Client: What surface of the target does this minibinder cover?

Consultant: The target is a tail fiber assembly protein from Yersinia. The modelled site runs across strands, loops and helices, and mixes aromatic and aliphatic side chains with charged ones. Every structure here is a computed model, and every effect on binding is predicted from those models, not measured.

Client: The target sequence is: MDAYLMINDIDKITATAPRSRNIEHYIDVTITDNIAGGTFNFSAAPVDSMAYCVEIYQRALAGDYGVVSVCPDDGNYYEWDGSGWALARTHAELEQEADEYKKANLLTLAAEAIAPLQDAVDLAIATDSEKELITAWKKYRVLLMRIDIAQSPDIIWPVVPE

The starting binder, of 63 residues, is: MKKILLKDKNGEETFDFPGGAILVEFDGEKYRLIQIGEDEFVLIPEDPYKSNPRADFIEITVL

Backbone model:
Amino acid sequence: MDAYLMINDIDKITATAPRSRNIEHYIDVTITDNIAGGTFNFSAAPVDSMAYCVEIYQRALAGDYGVVSVCPDDGNYYEWDGSGWALARTHAELEQEADEYKKANLLTLAAEAIAPLQDAVDLAIATDSEKELITAWKKYRVLLMRIDIAQSPDIIWPVVPE
Amino acid sequence: MKKILLKDKNGEETFDFPGGAILVEFDGEKYRLIQIGEDEFVLIPEDPYKSNPRADFIEITVL
Repeated sequence: MDAYLMINDIDKITATAPRSRNIEHYIDVTITDNIAGGTFNFSAAPVDSMAYCVEIYQRALAGDYGVVSVCPDDGNYYEWDGSGWALARTHAELEQEADEYKKANLLTLAAEAIAPLQDAVDLAIATDSEKELITAWKKYRVLLMRIDIAQSPDIIWPVVPE
Repeated sequence: MKKILLKDKNGEETFDFPGGAILVEFDGEKYRLIQIGEDEFVLIPEDPYKSNPRADFIEITVL
């Protein structure tokens, strides 16, 4: 992280565009090094062993770099676009993405459960209990595959086999 | 400089922590690794809907 710490004198930098998703924990700023002329993003925090990091956080919080732009907390997902918090994904889109992830994860778990049971069947050593279980898992997997993600968040998830 | 180990069922990775808050990528997801005390840290998903916190447990260890 040595390249991260180009701040040798806080009075010789320019900080702009203070913004945060979690103002209590950090404030991001854009730093211009007035001597070297480069710009970079810096995450300042109130808890840090480096005094300049705490000082930048305190100055940003105090409004020295402008009013801190706090990300809206309304269930949508925003991204910083260089000057403001731009809507990237709506709450409805986020719920559907979470359900898509859940479906994919459950399909993976079903495949992992089926594989050893299928081996026992293929080797003709499956117990009656294992044959019943593989049937239940395969039915579960079929029901998962048929889930229409467009119905999010009103999806009825099939019950995991025992 | 502190070194922070993140570990879950899929693996582990060490990050250098220069201070306060950093953006890290672990297991394909982005988090803010945030110091909340001398040896106390939390992870906050950058996108709260990309992670399923009930499916995964991430251990944080200060090395």

What does Asp16Phe do, in the binder's second strand?

Consultant: It scores about level with the reference, meaning the best design so far, which for now is the start. Neither design settles reliably on the target, so there are no contacts to compare for this exchange of an acid for an aromatic ring. Asp16 stays.

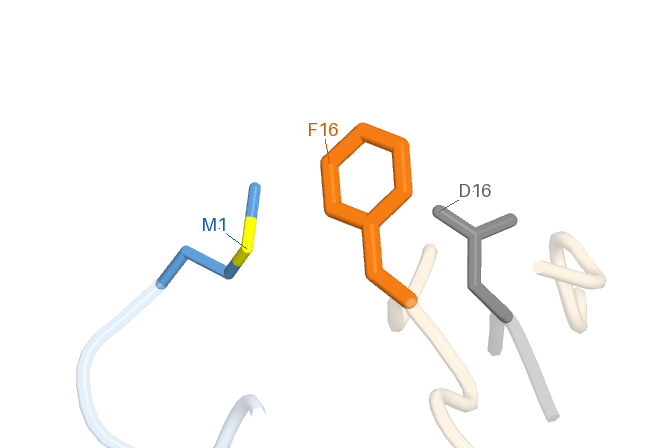
Asp16Phe is shown with target Met1, with the old side chain in gray, the new one in orange and target residues in blue. Throughout, dashed lines are the polar contacts of just the one model drawn; the text counts only contacts that most of the models share.

Client: And Met1Leu, at the binder's amino terminus?

Consultant: The result is essentially unchanged. One hydrophobic side chain replaces another, and the binder's placement remains uncertain.

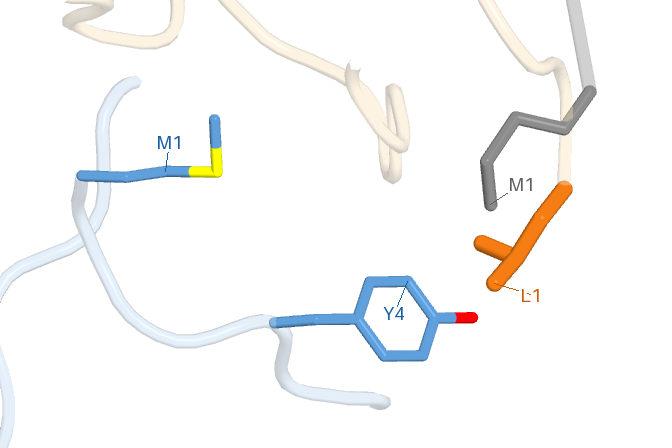
Binder Met1Leu is shown with the target's Met1 and Tyr4.

Client: What about Tyr49Phe, in a binder loop?

Consultant: This variant scores on a par with the reference. Without its hydroxyl, the ring rests against target Leu94, whereas the tyrosine version has no dependable placement. The hydrophobic pairing is reasonable, but it brings no clear predicted gain, and Tyr49 stays.

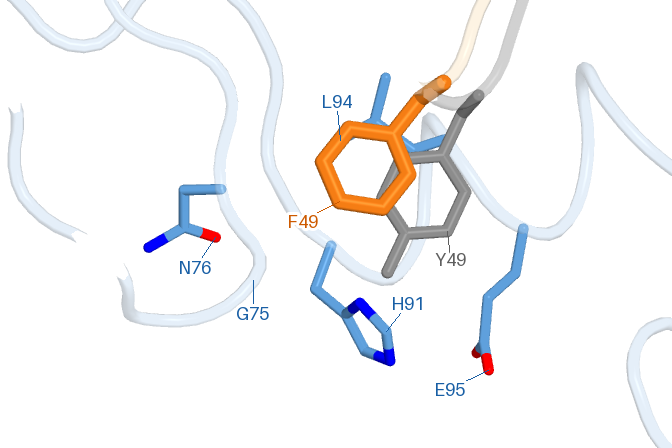
Tyr49Phe is shown with target Gly75, His91, Leu94 and Glu95.

Client: How does Gly19Ala fare, in another loop?

Consultant: It scores far above the start and becomes the reference. The binder now has a well-defined position, with Ala19 nestled against target Phe42, Met50 and Tyr52. The added methyl group probably fills a small hydrophobic recess. Alanine also restricts the backbone more than glycine does, which may help the loop hold its shape.

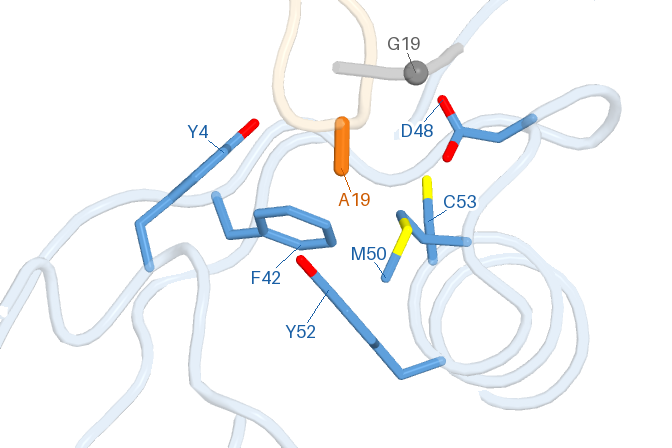
Gly19Ala is shown with target residues including Phe42, Met50 and Tyr52.

Client: With Ala19 in place, what does Gln35Gly do in the fourth strand?

Consultant: That scores below the reference. Binder Gln35 lies against target Val47 and Asp48 and hydrogen-bonds to the backbone of target Ser49. Glycine only grazes Val47, and binder Tyr49 also loses its contact with target Gly75. Removing both the packing and the hydrogen bond is the likely cost.

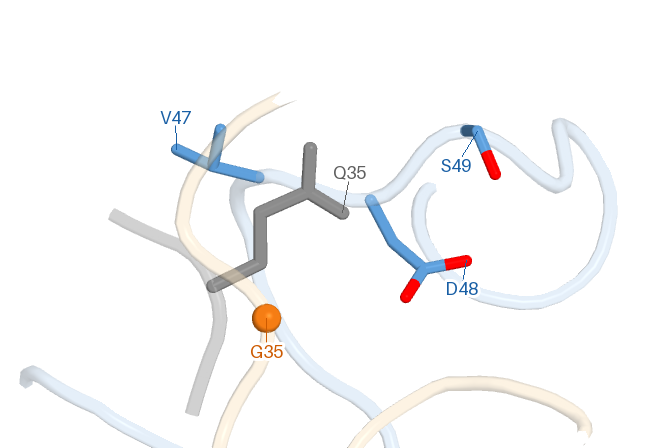
Gln35Gly is shown with target Val47, Asp48 and Ser49.

Client: And Gln35Phe, at the same position?

Consultant: Phenylalanine scores far below the reference. The ring still meets target Val47 and Asp48, but it cannot make the hydrogen bond to Ser49, and binder Tyr49 again leaves target Gly75. Packing alone apparently does not replace glutamine in this design, though the contacts don't explain why the drop exceeds that for glycine.

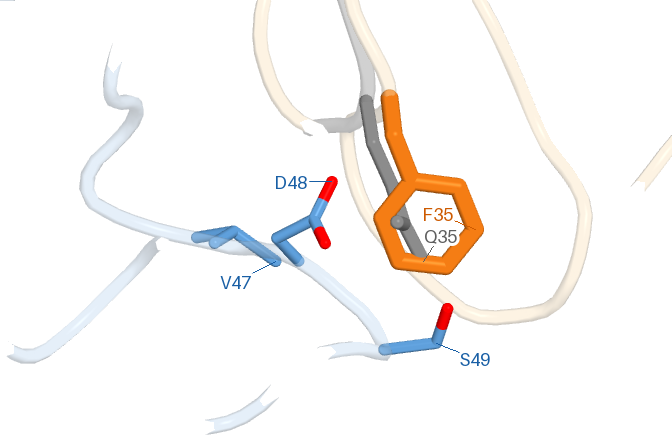
Gln35Phe is shown with target Val47, Asp48 and Ser49.

Client: What comes of Ser51Asp, in a loop?

Consultant: It makes little difference, so serine stays. Binder Ser51 only brushes target Tyr101, and aspartate finds no lasting partner. The position seems peripheral enough here to tolerate a charge.

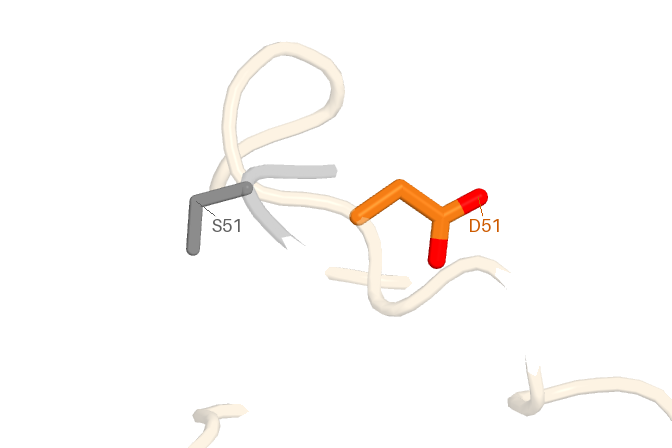
Ser51Asp is shown with the old binder laid onto the new pose and no target residue near enough to draw.

Client: What about the loop substitution Ala21Ser?

Consultant: The variant scores far below the reference. Binder Ala21 sits against target Tyr26, while its backbone hydrogen-bonds with target Ser43, including a backbone-to-backbone link. With serine, the binder no longer docks convincingly. A hydroxyl may be hard to accommodate in this close fit, or may compete with the backbone's hydrogen bonds.

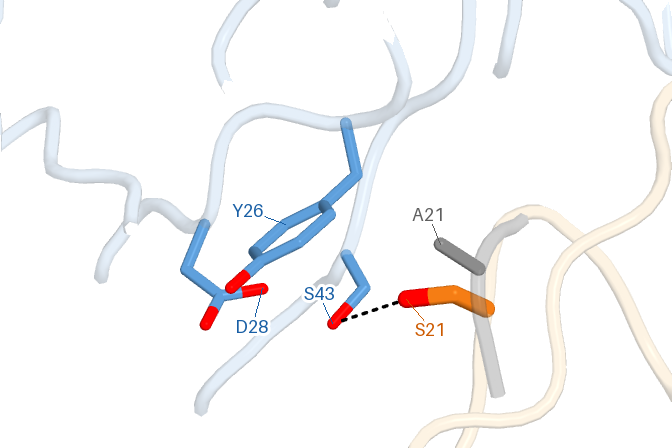
Ala21Ser is shown with target Tyr26, Asp28 and Ser43.

Client: How does Pro48Trp do, also in a loop?

Consultant: It too scores far below the reference. Binder Pro48 leans on the ring of target Tyr77, a common pairing for proline, and with tryptophan the binder's position becomes uncertain. The substitution adds bulk and frees the backbone, and either could be responsible.

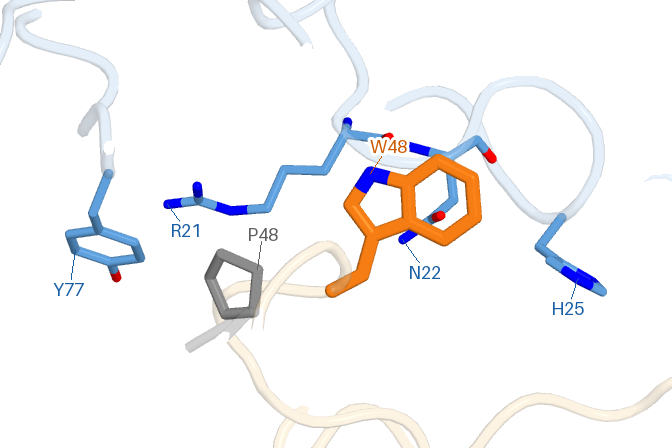
Pro48Trp is shown laid onto the earlier design's pose, with target Arg21, Asn22, His25 and Tyr77.

Client: And Ile36Arg, in the fourth strand?

Consultant: Arginine puts the score far below the reference. Binder Ile36 makes only glancing contact with target His25 and Val47, and arginine makes none that persists. So little direct contact is lost that the cause may lie in how isoleucine supports the binder's own sheet.

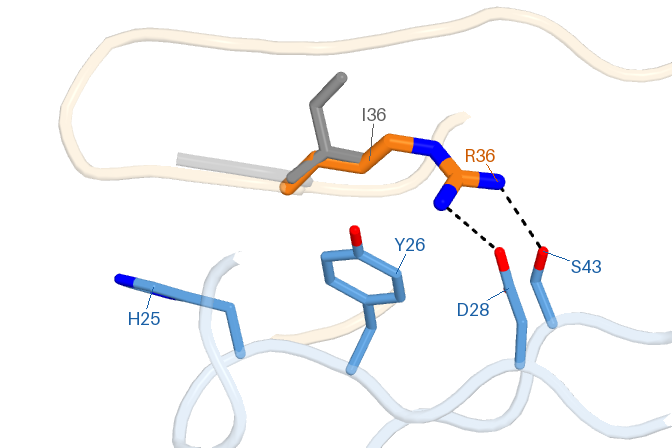
Ile36Arg is shown with target His25, Tyr26, Asp28 and Ser43, with the old binder laid onto the new pose.

Client: What does Ala19Leu do?

Consultant: It scores far below the reference. Alanine's fit against target Phe42, Met50 and Tyr52 gives way to a complex with no reliable arrangement. Taken with the glycine result, this suggests a tight size requirement: glycine offers too little, leucine too much, and a methyl group suits the space.

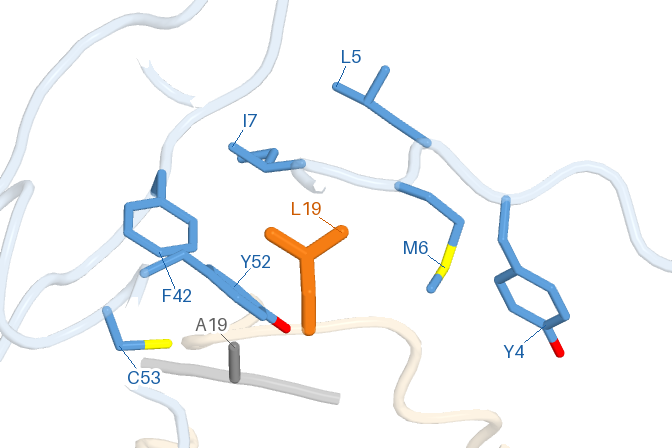
Ala19Leu is shown with target residues including Tyr4, Phe42 and Tyr52.

Client: And Ile36Leu?

Consultant: This variant also scores far below the reference. The light contacts with target His25 and Val47 disappear, and the effect spreads: binder Ala21 loses target Tyr26, and binder Gln35 loses both target Asp48 and its hydrogen bond to Ser49. Leucine matches isoleucine in size and is similarly hydrophobic, so shape is the likely issue. Isoleucine branches next to the backbone, which favors strands, while leucine and arginine do not.

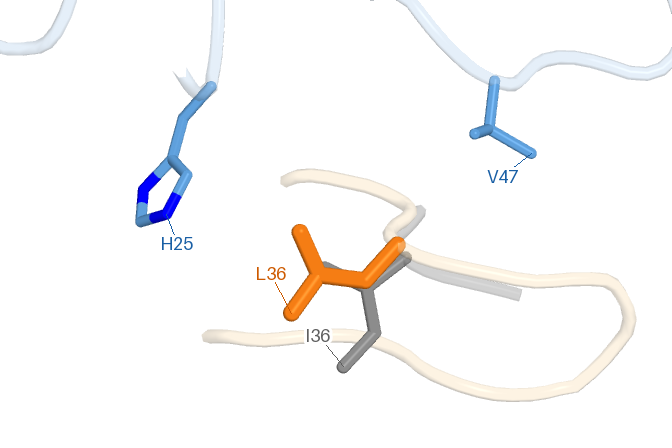
Ile36Leu is shown with target His25 and Val47.

Client: What happens with Asn52Val, in a loop?

Consultant: The score holds about steady, and asparagine stays. Binder Asn52 just reaches target Tyr101, while valine has no consistent contact. Binder Tyr49 loses target Gly75 here too, so that loss alone is unlikely to explain the drops at position 35.

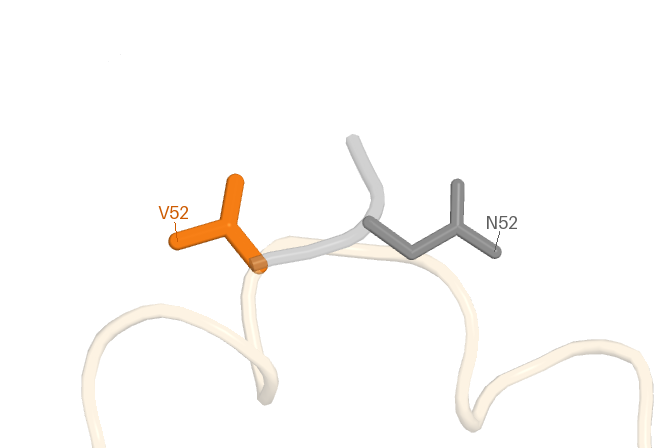
Asn52Val is shown with the old binder laid onto the new pose and no target residue within drawing range.

Client: How about Asp47Leu, in the loop beside Pro48?

Consultant: It scores above the reference and is carried forward with Ala19. Binder Asp47 contacts target Tyr77 and forms a salt bridge with target Arg89. Leucine gives up the bridge, keeps Tyr77 and reaches target Leu94. Binder Pro48 now meets Leu94 as well, and binder Arg54 settles against target Tyr101. The broader hydrophobic contact plausibly outweighs the charge pair, which has to compete with water.

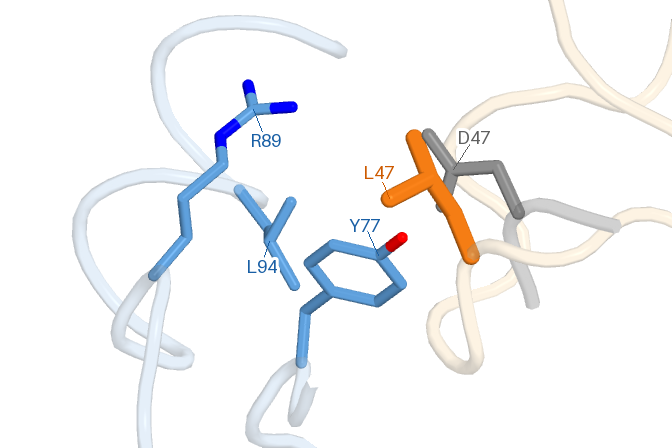
Asp47Leu is shown with target Tyr77, Arg89 and Leu94.

Client: What does Arg32His do, in the fourth strand?

Consultant: Histidine scores below the new reference. Binder Arg32 lies along target Tyr26, forms a salt bridge with Asp28 and hydrogen-bonds to Ser43. Histidine keeps these partners, but the bridge becomes a hydrogen bond. Binder Ala19 loses target Phe42, and binder Ala21 loses Tyr26 and a hydrogen bond to Ser43, although binder Ser51 gains target Leu94. Arginine's reach and charge probably help seat the neighboring loop.

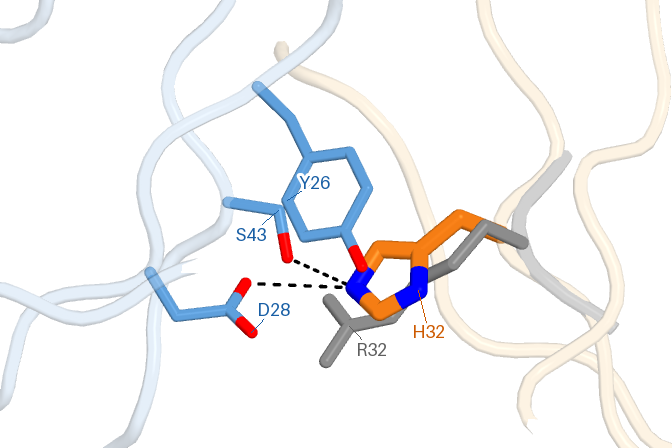
Arg32His is shown with target Tyr26, Asp28 and Ser43.

Client: And Gln35Tyr?

Consultant: It roughly ties with the reference, so glutamine stays. In this reference, binder Gln35 contacts target Asp48 without the Ser49 hydrogen bond. Tyrosine contacts target Val47 instead, and binder Ala19 loses target Phe42. The contrast with phenylalanine could reflect tyrosine's hydroxyl, or there being no hydrogen bond left to lose. Because the reference has changed, the two explanations can't be separated.

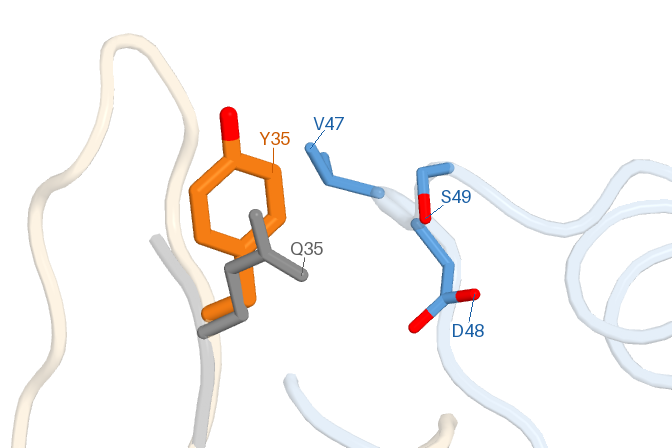
Gln35Tyr is shown with target Val47, Asp48 and Ser49.

Client: What about Pro48Gln?

Consultant: That scores below the reference. Proline fits against target Tyr77 and Leu94, whereas glutamine only skims target Arg21, Cys71, Pro72, Asn76 and Tyr77. As with tryptophan, the likely loss is a compact ring that both packs closely and stiffens the loop.

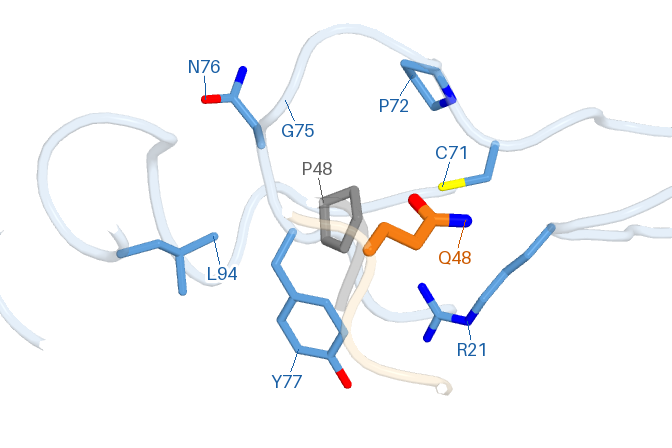
Pro48Gln is shown with target residues including Arg21, Asn76, Tyr77 and Leu94.

Client: Which design is best overall?

Consultant: The one carrying Gly19Ala and Asp47Leu, which scores far above the start and has a confidently predicted interface. Its sequence is: MKKILLKDKNGEETFDFPAGAILVEFDGEKYRLIQIGEDEFVLIPELPYKSNPRADFIEITVL

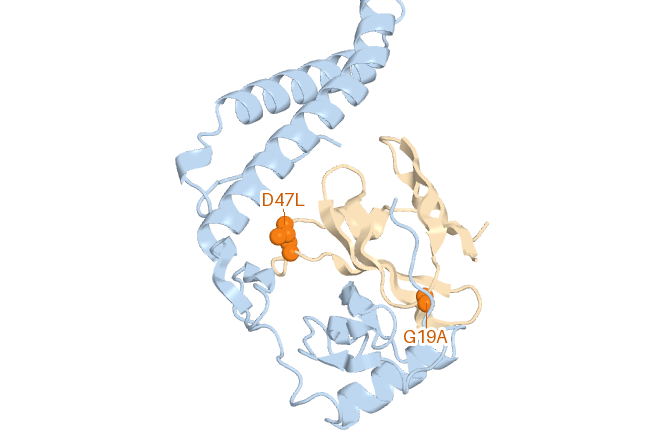
The whole final complex is shown with the target in pale blue, the binder in pale orange and the side chains that differ from the start as orange spheres.

Client: So what does this target want from a binder?

Consultant: The predictions favor small nonpolar side chains at binder positions 19 and 21: one alanine against target Phe42, Met50 and Tyr52, and another against Tyr26, with its backbone bonded to Ser43. Nearby, they favor a long, positive arginine at 32, paired with target Asp28. On the patch formed by target Tyr77 and Leu94, they favor hydrophobic leucine at 47 and rigid proline at 48.

The modelled interface also has binder Ile34 and Ile44 on target His25, and a salt bridge from binder Glu46 to target Arg21, though no variant tests these. Binder positions 51 and 52 tolerate the substitutions tried.

For predicted binding, avoid glycine or bulk at 19, a hydroxyl at 21, histidine at 32, and tryptophan or glutamine at 48. At 35, glutamine is the safest choice, with tyrosine tolerated alongside Leu47. Keep isoleucine at 36, where even leucine is costly despite how little that position touches the target.